# Fitting a nanobody to the loops and helices of a bromodomain

This site on a bromodomain-containing protein from Amniota poses a mixed chemical problem. Greasy side chains sit beside charged groups and exposed backbone, so a binder must cover hydrocarbon without stranding polar atoms. Every structure and binding effect here is a computed estimate that would need experimental confirmation.

The target: MELQLTPFTVLLRSVLDQLQEKDSARIFAQPVNLKEVPDYLDHIKHPMDFSTMRKRLDAQGYKNLSEFEEDFNLIIDNCMKYNAKDTIFYRAAVRLRDQGGVNQVLEVLKKKVQH

The starting nanobody: QVQLVESGGGSVQAGGSLRLSCAASGNTKSIFLTGWFRQAPGKEREGVAALLNAGDDAYYADSVKGRFTVSLDNAKNTVYLQMNSLKPEDTALYYCAAVLSLGYNQRIFDDNYSYWGQGTQVTVSA

Predicted structure:
Amino acid sequence: MELQLTPFTVLLRSVLDQLQEKDSARIFAQPVNLKEVPDYLDHIKHPMDFSTMRKRLDAQGYKNLSEFEEDFNLIIDNCMKYNAKDTIFYRAAVRLRDQGGVNQVLEVLKKKVQH
Amino acid sequence: QVQLVESGGGSVQAGGSLRLSCAASGNTKSIFLTGWFRQAPGKEREGVAALLNAGDDAYYADSVKGRFTVSLDNAKNTVYLQMNSLKPEDTALYYCAAVLSLGYNQRIFDDNYSYWGQGTQVTVSA
């Protein structure tokens, strides 16, 4: 039995689904594996990934859009900080950032819902 | 295990076009990244283009950007390299290569791809 969701949480779930759809290769789907990358936390103070955002969302842990956007930006910024510019993960983060942010996805969703 | 076979090479005049094919067989659903490399005689092998097989993300060397396009046909398990506006400097043996997983800080055109084809020759005449 799932918890009943507020309209705000339902909206954020739709935003998250659309943002994650842009990560087609699922590069950002799960936390960085610290066993594979043992120095990661030396560089990245606040790890973030889509599965962690989804857990927080399902627990209704986002008070507003700004907190949600902050976590999404962490996914991008952490990747661009840890990985050098000529690497695949860095460029995937750039593409994800450039394809749209939270507000851009939100505007698309508002148009789809208007009728 | 993955096997890669290139085809579509040949001779063409400068300004012409060719389409190379990289047909994959075996465990093709596990391919994460497909890269195209080239090597002219007496030169180091260099990266040309790469494609994340699960997505639309494509990467190009500066020397070919705007002229070459990489794409995937999932139904045929085949990655294509469309080469337009060819120059004599594009003359090389072209290889495709595949990787099943990525490491952090892995460069797009490192030569540590796990699987390699045998190559197809492209010759561009002035």

Numbering runs sequentially along each chain and follows no antibody scheme. Each round makes substitutions in the incumbent, the best design so far, and is judged against it.

## Against the target's helices

Round 1. The binder's Asp57, in CDR2, forms a salt bridge with target Arg95. Its Ile108, in CDR3, touches Thr87, Ile88 and Arg91 and shares a backbone hydrogen bond with Asp86. Should D57I+I108V be adopted?

Prediction: yes, it seems to boost binding, and both substitutions carry forward. Ile57 rests against target Ala92 and Arg95, Val108 keeps only Ile88, and binder Asp56 gains a backbone hydrogen bond to Arg95. Nonpolar packing may compensate for the salt bridge, but neither substitution can be credited alone.

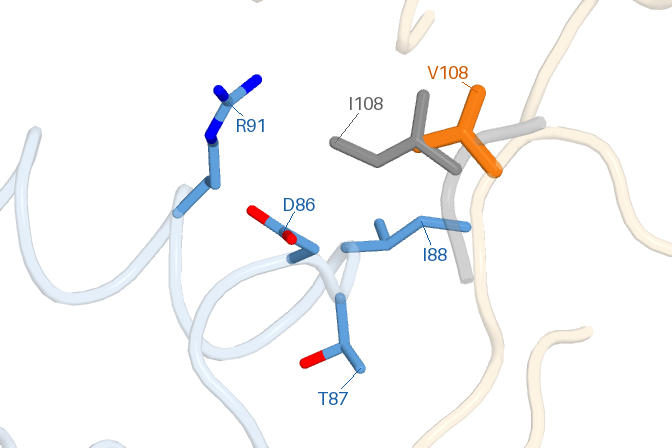
I108V near target Asp86, Thr87, Ile88 and Arg91, with the old side chain gray, the new one orange and target residues blue. Only one of the repeated predictions is pictured each time, with dashes for its possible hydrogen bonds; the text goes by what most predictions agree on, which may be fewer bonds.

Round 2. Binder Tyr104, in CDR3, lies among target Val32, Val37, Tyr82 and Phe89. Which binds more tightly, Y104Q or the incumbent?

Prediction: Y104Q, by a wide margin, so it takes over. Glutamine gives up Val32, keeps the other neighbors and hydrogen-bonds to target Asn83. Bromodomains typically recognize the amide of acetyl-lysine, and an amide plausibly suits this greasy pocket by satisfying the polar group within it.

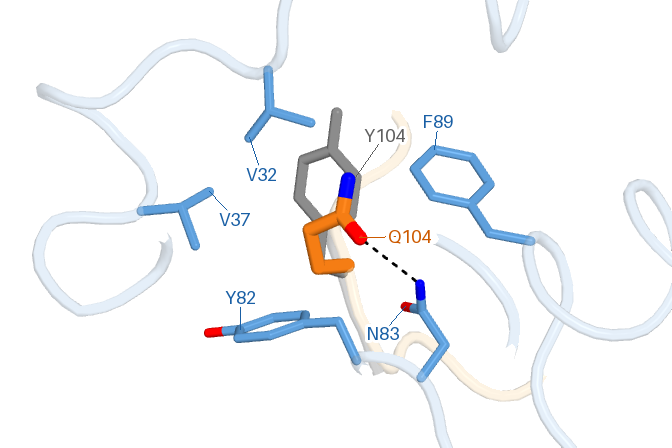
Y104Q among target Val32, Val37, Tyr82, Asn83 and Phe89.

## Around the target's Asp86 and Ile88

Round 3. Binder Arg107, in CDR3, leans on target Asp86 and forms a salt bridge with it. Would R107G be a gain or a loss?

Prediction: a large loss. The nanobody docks differently, with Gly107 just grazing target Pro7. The charge pair probably helps hold CDR3 in place.

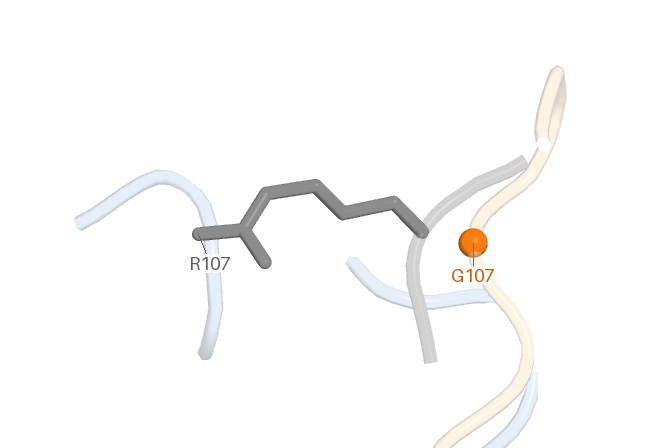
R107G, with the old binder laid onto the new pose and no target residue close enough to draw.

Round 4. Binder Tyr59, in CDR2, touches target Ile88 and Arg91 and hydrogen-bonds to the Ile88 backbone. What does Y59H do to affinity?

Prediction: it reduces it sharply, and no reliable binding arrangement emerges. Histidine is shorter and more polar, so it may fail to reach and cover the same surface.

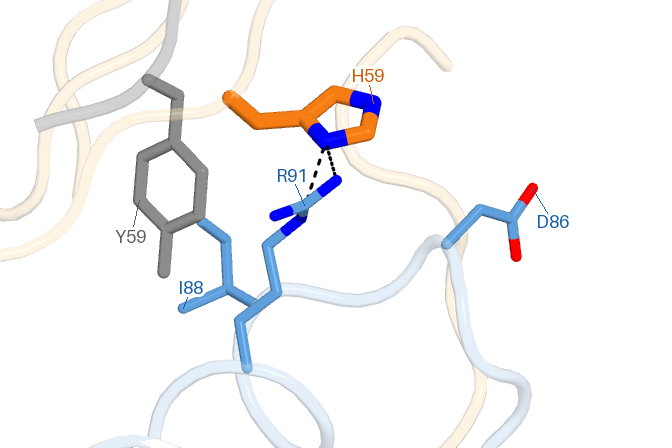
Y59H with target Asp86, Ile88 and Arg91.

Round 5. Binder Arg107 still pairs with target Asp86. Does R107A belong in the design?

Prediction: no, it seems to undermine binding severely, leaving the pose uncertain. Alanine is less flexible than glycine, which suggests that the missing arginine side chain is the shared problem.

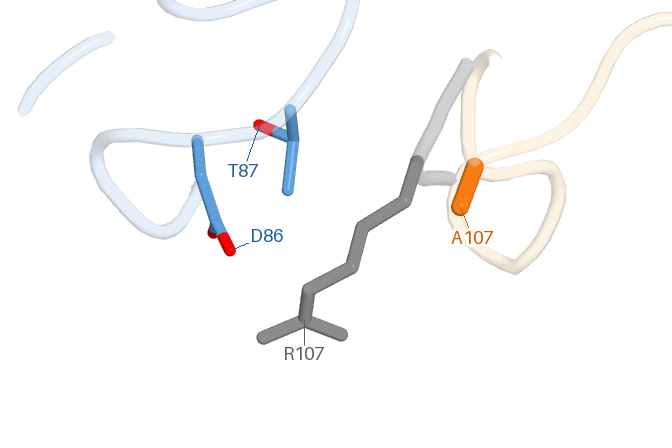
R107A laid onto the earlier design's pose, beside target Asp86 and Thr87.

Round 6. Binder Gln106, in CDR3, meets target Ile88 through a backbone-to-backbone hydrogen bond. Does Q106R or the incumbent bind more tightly?

Prediction: neither; they look equivalent, and the incumbent stays. Arg106 keeps that bond and nestles against Ile88, while binder Tyr59 loses its hold on Ile88. The changes may cancel out.

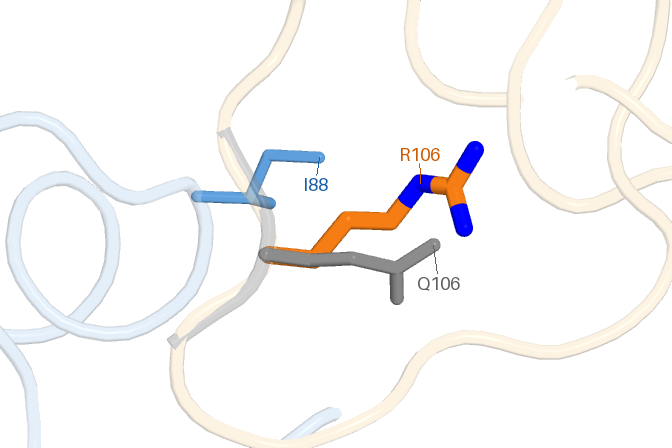
Q106R beside target Ile88.

Round 7. Binder Leu102, in CDR3, covers target Ile88 and Phe89, while Arg107 holds Asp86. Is L102Y+R107G a gain or a loss?

Prediction: a heavy loss, with no dependable pose. R107G was already very costly alone, so this says little about tyrosine at 102.

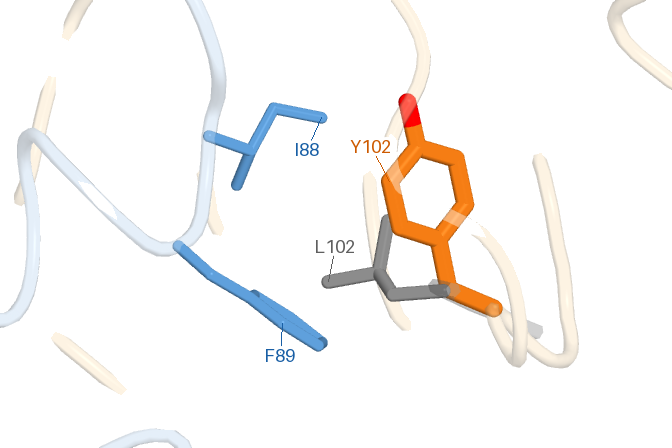
L102Y laid onto the earlier design's pose, with target Ile88 and Phe89.

Round 8. Binder Gln106 bonds to the backbone of target Ile88, and Arg107 pairs with Asp86. How does Q106Y+R107L affect affinity?

Prediction: it lowers it greatly. The nanobody shifts, putting Tyr106 against target Lys110 and Leu107 against Leu11. Losing the salt bridge could explain this, though the tyrosine's share is unknown.

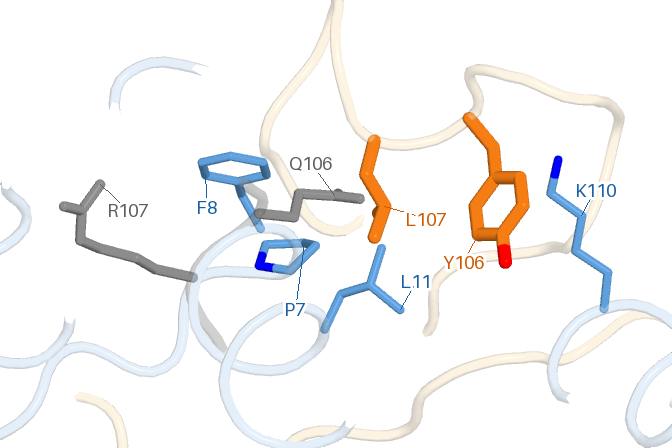
Q106Y+R107L, with the old binder laid onto the new pose, near target Pro7, Phe8, Leu11 and Lys110.

Round 9. In the binder's CDR3, Gly103 brushes target Phe89 and Val108 rests on Ile88. Should G103R+V108T go in?

Prediction: no, binding looks far weaker. In an altered pose, Arg103 skims target Gln114 and Thr108 has no lasting partner. Arginine may crowd the loop, or threonine may be too polar for Ile88; the pair cannot tell us which.

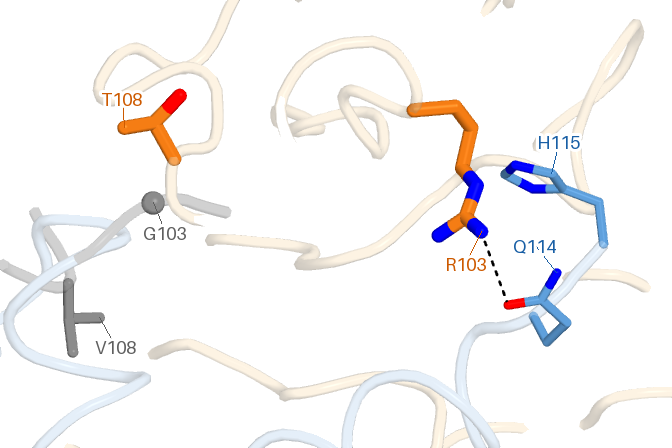
G103R+V108T, with the old binder laid onto the new pose, near target Gln114 and His115.

Round 10. Binder Asn105, in CDR3, hydrogen-bonds to the backbone of target Tyr82 and Ala84, while its own backbone bonds to Asn83, which it also lies against. Gln106 bonds to Ile88. Which binds better, N105F+Q106V or the incumbent?

Prediction: the incumbent, by far; the variant finds no convincing pose. Phenylalanine cannot supply asparagine's side-chain hydrogen bonds, a likely cost, although valine may contribute too.

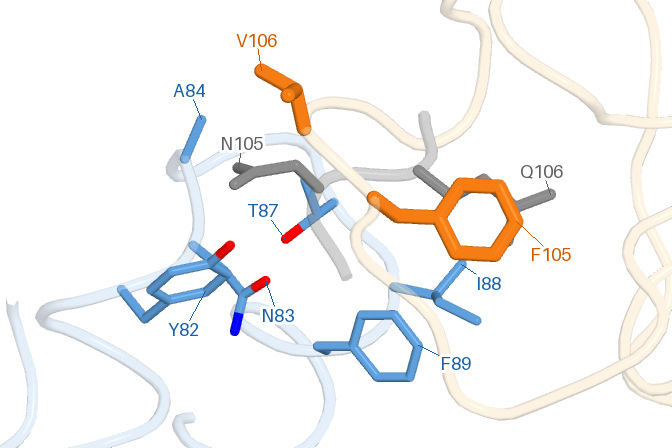
N105F+Q106V with target Tyr82, Asn83, Ala84, Thr87, Ile88 and Phe89.

## The target's Ser24 to Arg26 loop

Round 11. Binder Ala54, in CDR2, sits against target Ser24. Would A54R be a gain or a loss?

Prediction: a gain, making this the new incumbent. Arg54 lies along target Ala25 and Arg26, close to the latter's like charge. Meanwhile, the binder's Asp56 and Tyr59 lose their hydrogen bonds to Arg95 and Ile88, and Ile57 leaves Ala92. The longer side chain's packing may outweigh these costs, but the contacts do not clearly explain the result.

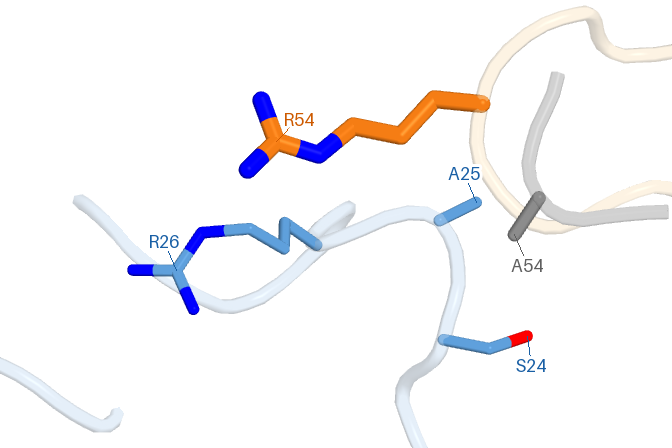
A54R beside target Ser24, Ala25 and Arg26.

## Along CDR3 and into CDR1

Round 12. Binder Gln106 retains its backbone bond with target Ile88. What does Q106L do to affinity?

Prediction: it reduces it greatly. Leu106 keeps the bond and touches Ile88 and Phe89. Binder Phe32 also reaches target Ile27 and Phe89, and Gly103 bonds to Glu36. However, binder Leu102 loses Ile88 and Gln104 loses Phe89. Leucine may displace its neighbors from this patch in a way that flexible, polar-tipped arginine does not.

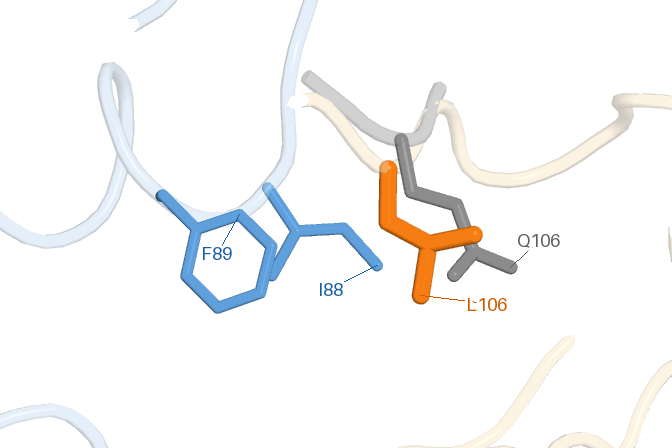
Q106L with target Ile88 and Phe89.

Round 13. Binder Arg107 is still salt-bridged to target Asp86. Is R107P worth including?

Prediction: no, it seems to weaken binding drastically. Pro107 only skims Asp86 and Thr87. Binder Tyr59 regains its hold on Ile88 and Val108 makes a backbone bond with Asp86, but these apparently cannot replace the charge pair.

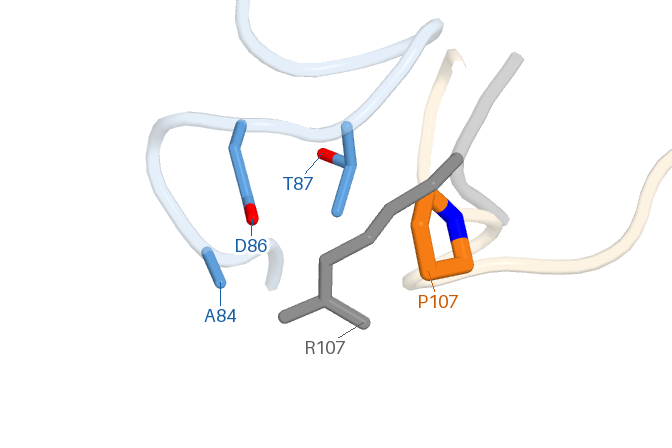
R107P near target Ala84, Asp86 and Thr87.

Round 14. Binder Thr34, in CDR1, makes no consistent contact with the target. Which binds more tightly, T34S or the incumbent?

Prediction: they look alike, so threonine stays. Serine also makes no lasting contact, and the missing methyl group presumably matters little.

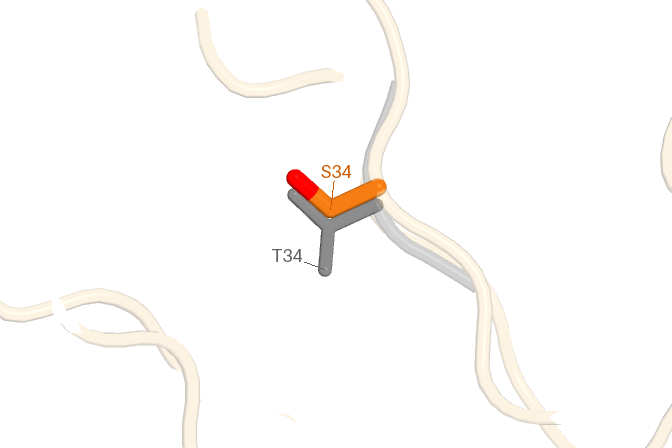
T34S, with no target residue close enough to draw.

Round 15. Binder Asn105 hydrogen-bonds with target Tyr82, Asn83 and Ala84. Is N105L a gain or a loss?

Prediction: a large loss, with no trustworthy pose. Leucine is close to asparagine in size but lacks its amide. As with phenylalanine, the target's backbone is probably left without a polar partner.

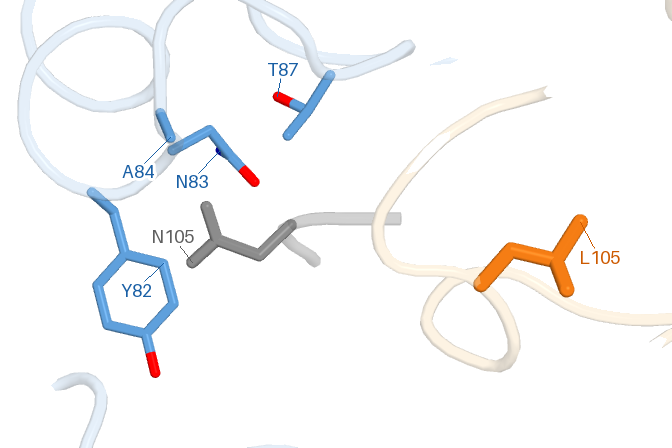
N105L laid onto the earlier design's pose, with target Tyr82, Asn83, Ala84 and Thr87.

## CDR1 and CDR2 beside the target's Ala25

Round 16. Binder Phe32, in CDR1, grazes target Ala25, and Gly55, in CDR2, lightly touches Ser24 and Ala25. What does F32E+G55E do to affinity?

Prediction: it reduces it, and the incumbent stays. Glu32 finds no steady partner. Glu55 settles against Ser24 and Ala25 and bonds to the Ala25 backbone, while binder Arg54 loses Ala25. Elsewhere, binder Tyr59, Asn105 and Val108 gain contacts with Ile88, Thr87 and Asp86, respectively. Glu55 may compete with Arg54, but neither glutamate can be singled out.

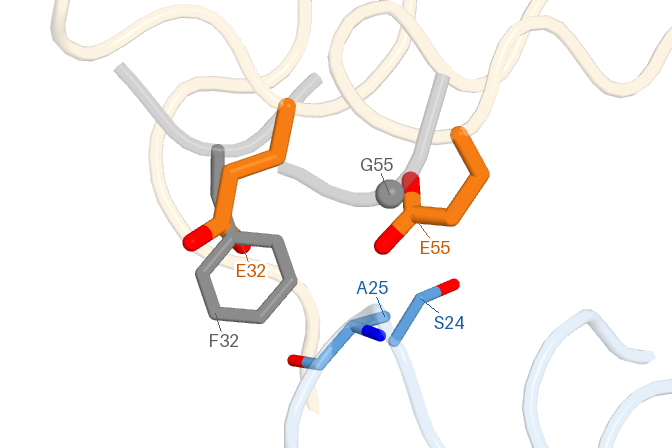
F32E+G55E near target Ser24 and Ala25.

## What this target wants

The best design carries A54R+D57I+Y104Q+I108V. It is predicted to bind far better than the start, with moderate confidence in the modelled interface.

Its sequence: QVQLVESGGGSVQAGGSLRLSCAASGNTKSIFLTGWFRQAPGKEREGVAALLNRGDIAYYADSVKGRFTVSLDNAKNTVYLQMNSLKPEDTALYYCAAVLSLGQNQRVFDDNYSYWGQGTQVTVSA

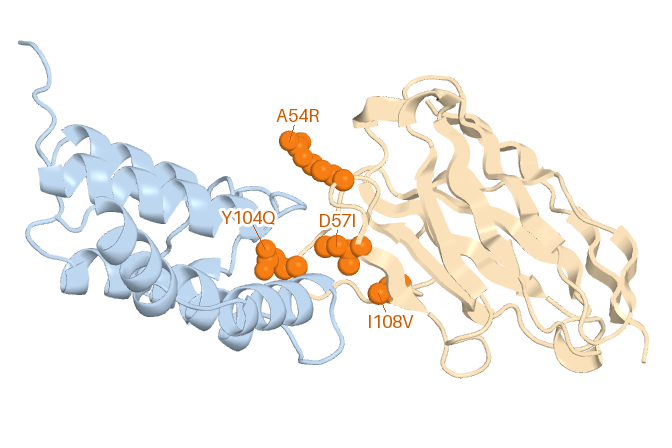
The final complex, with the target pale blue, the binder pale orange and side chains that differ from the start as orange spheres.

The predictions favor a CDR3 with well-placed polar groups: glutamine at 104 for target Asn83, asparagine at 105 for the backbone of Tyr82 and Ala84, and arginine at 107 for Asp86. Position 106 bonds to Ile88 through its backbone and accepts glutamine or arginine. Binder Leu102 and Val108 supply nonpolar cover for Ile88, with Leu102 also reaching Phe89, though neither was tested alone.

In CDR2, the predictions favor tyrosine at 59 against target Arg91 and arginine at 54 along Ala25 and Arg26, with Leu52 also touching Ala25. Isoleucine at 57, against Arg95, is supported only together with Val108.

The same estimates argue against replacing Arg107 with an uncharged residue, making 105 hydrophobic, or putting leucine at 106 or histidine at 59. They also disfavor the pairs G103R+V108T and F32E+G55E. Extra contacts appear to be a poor trade when they cost a well-matched polar partner or displace a neighbor.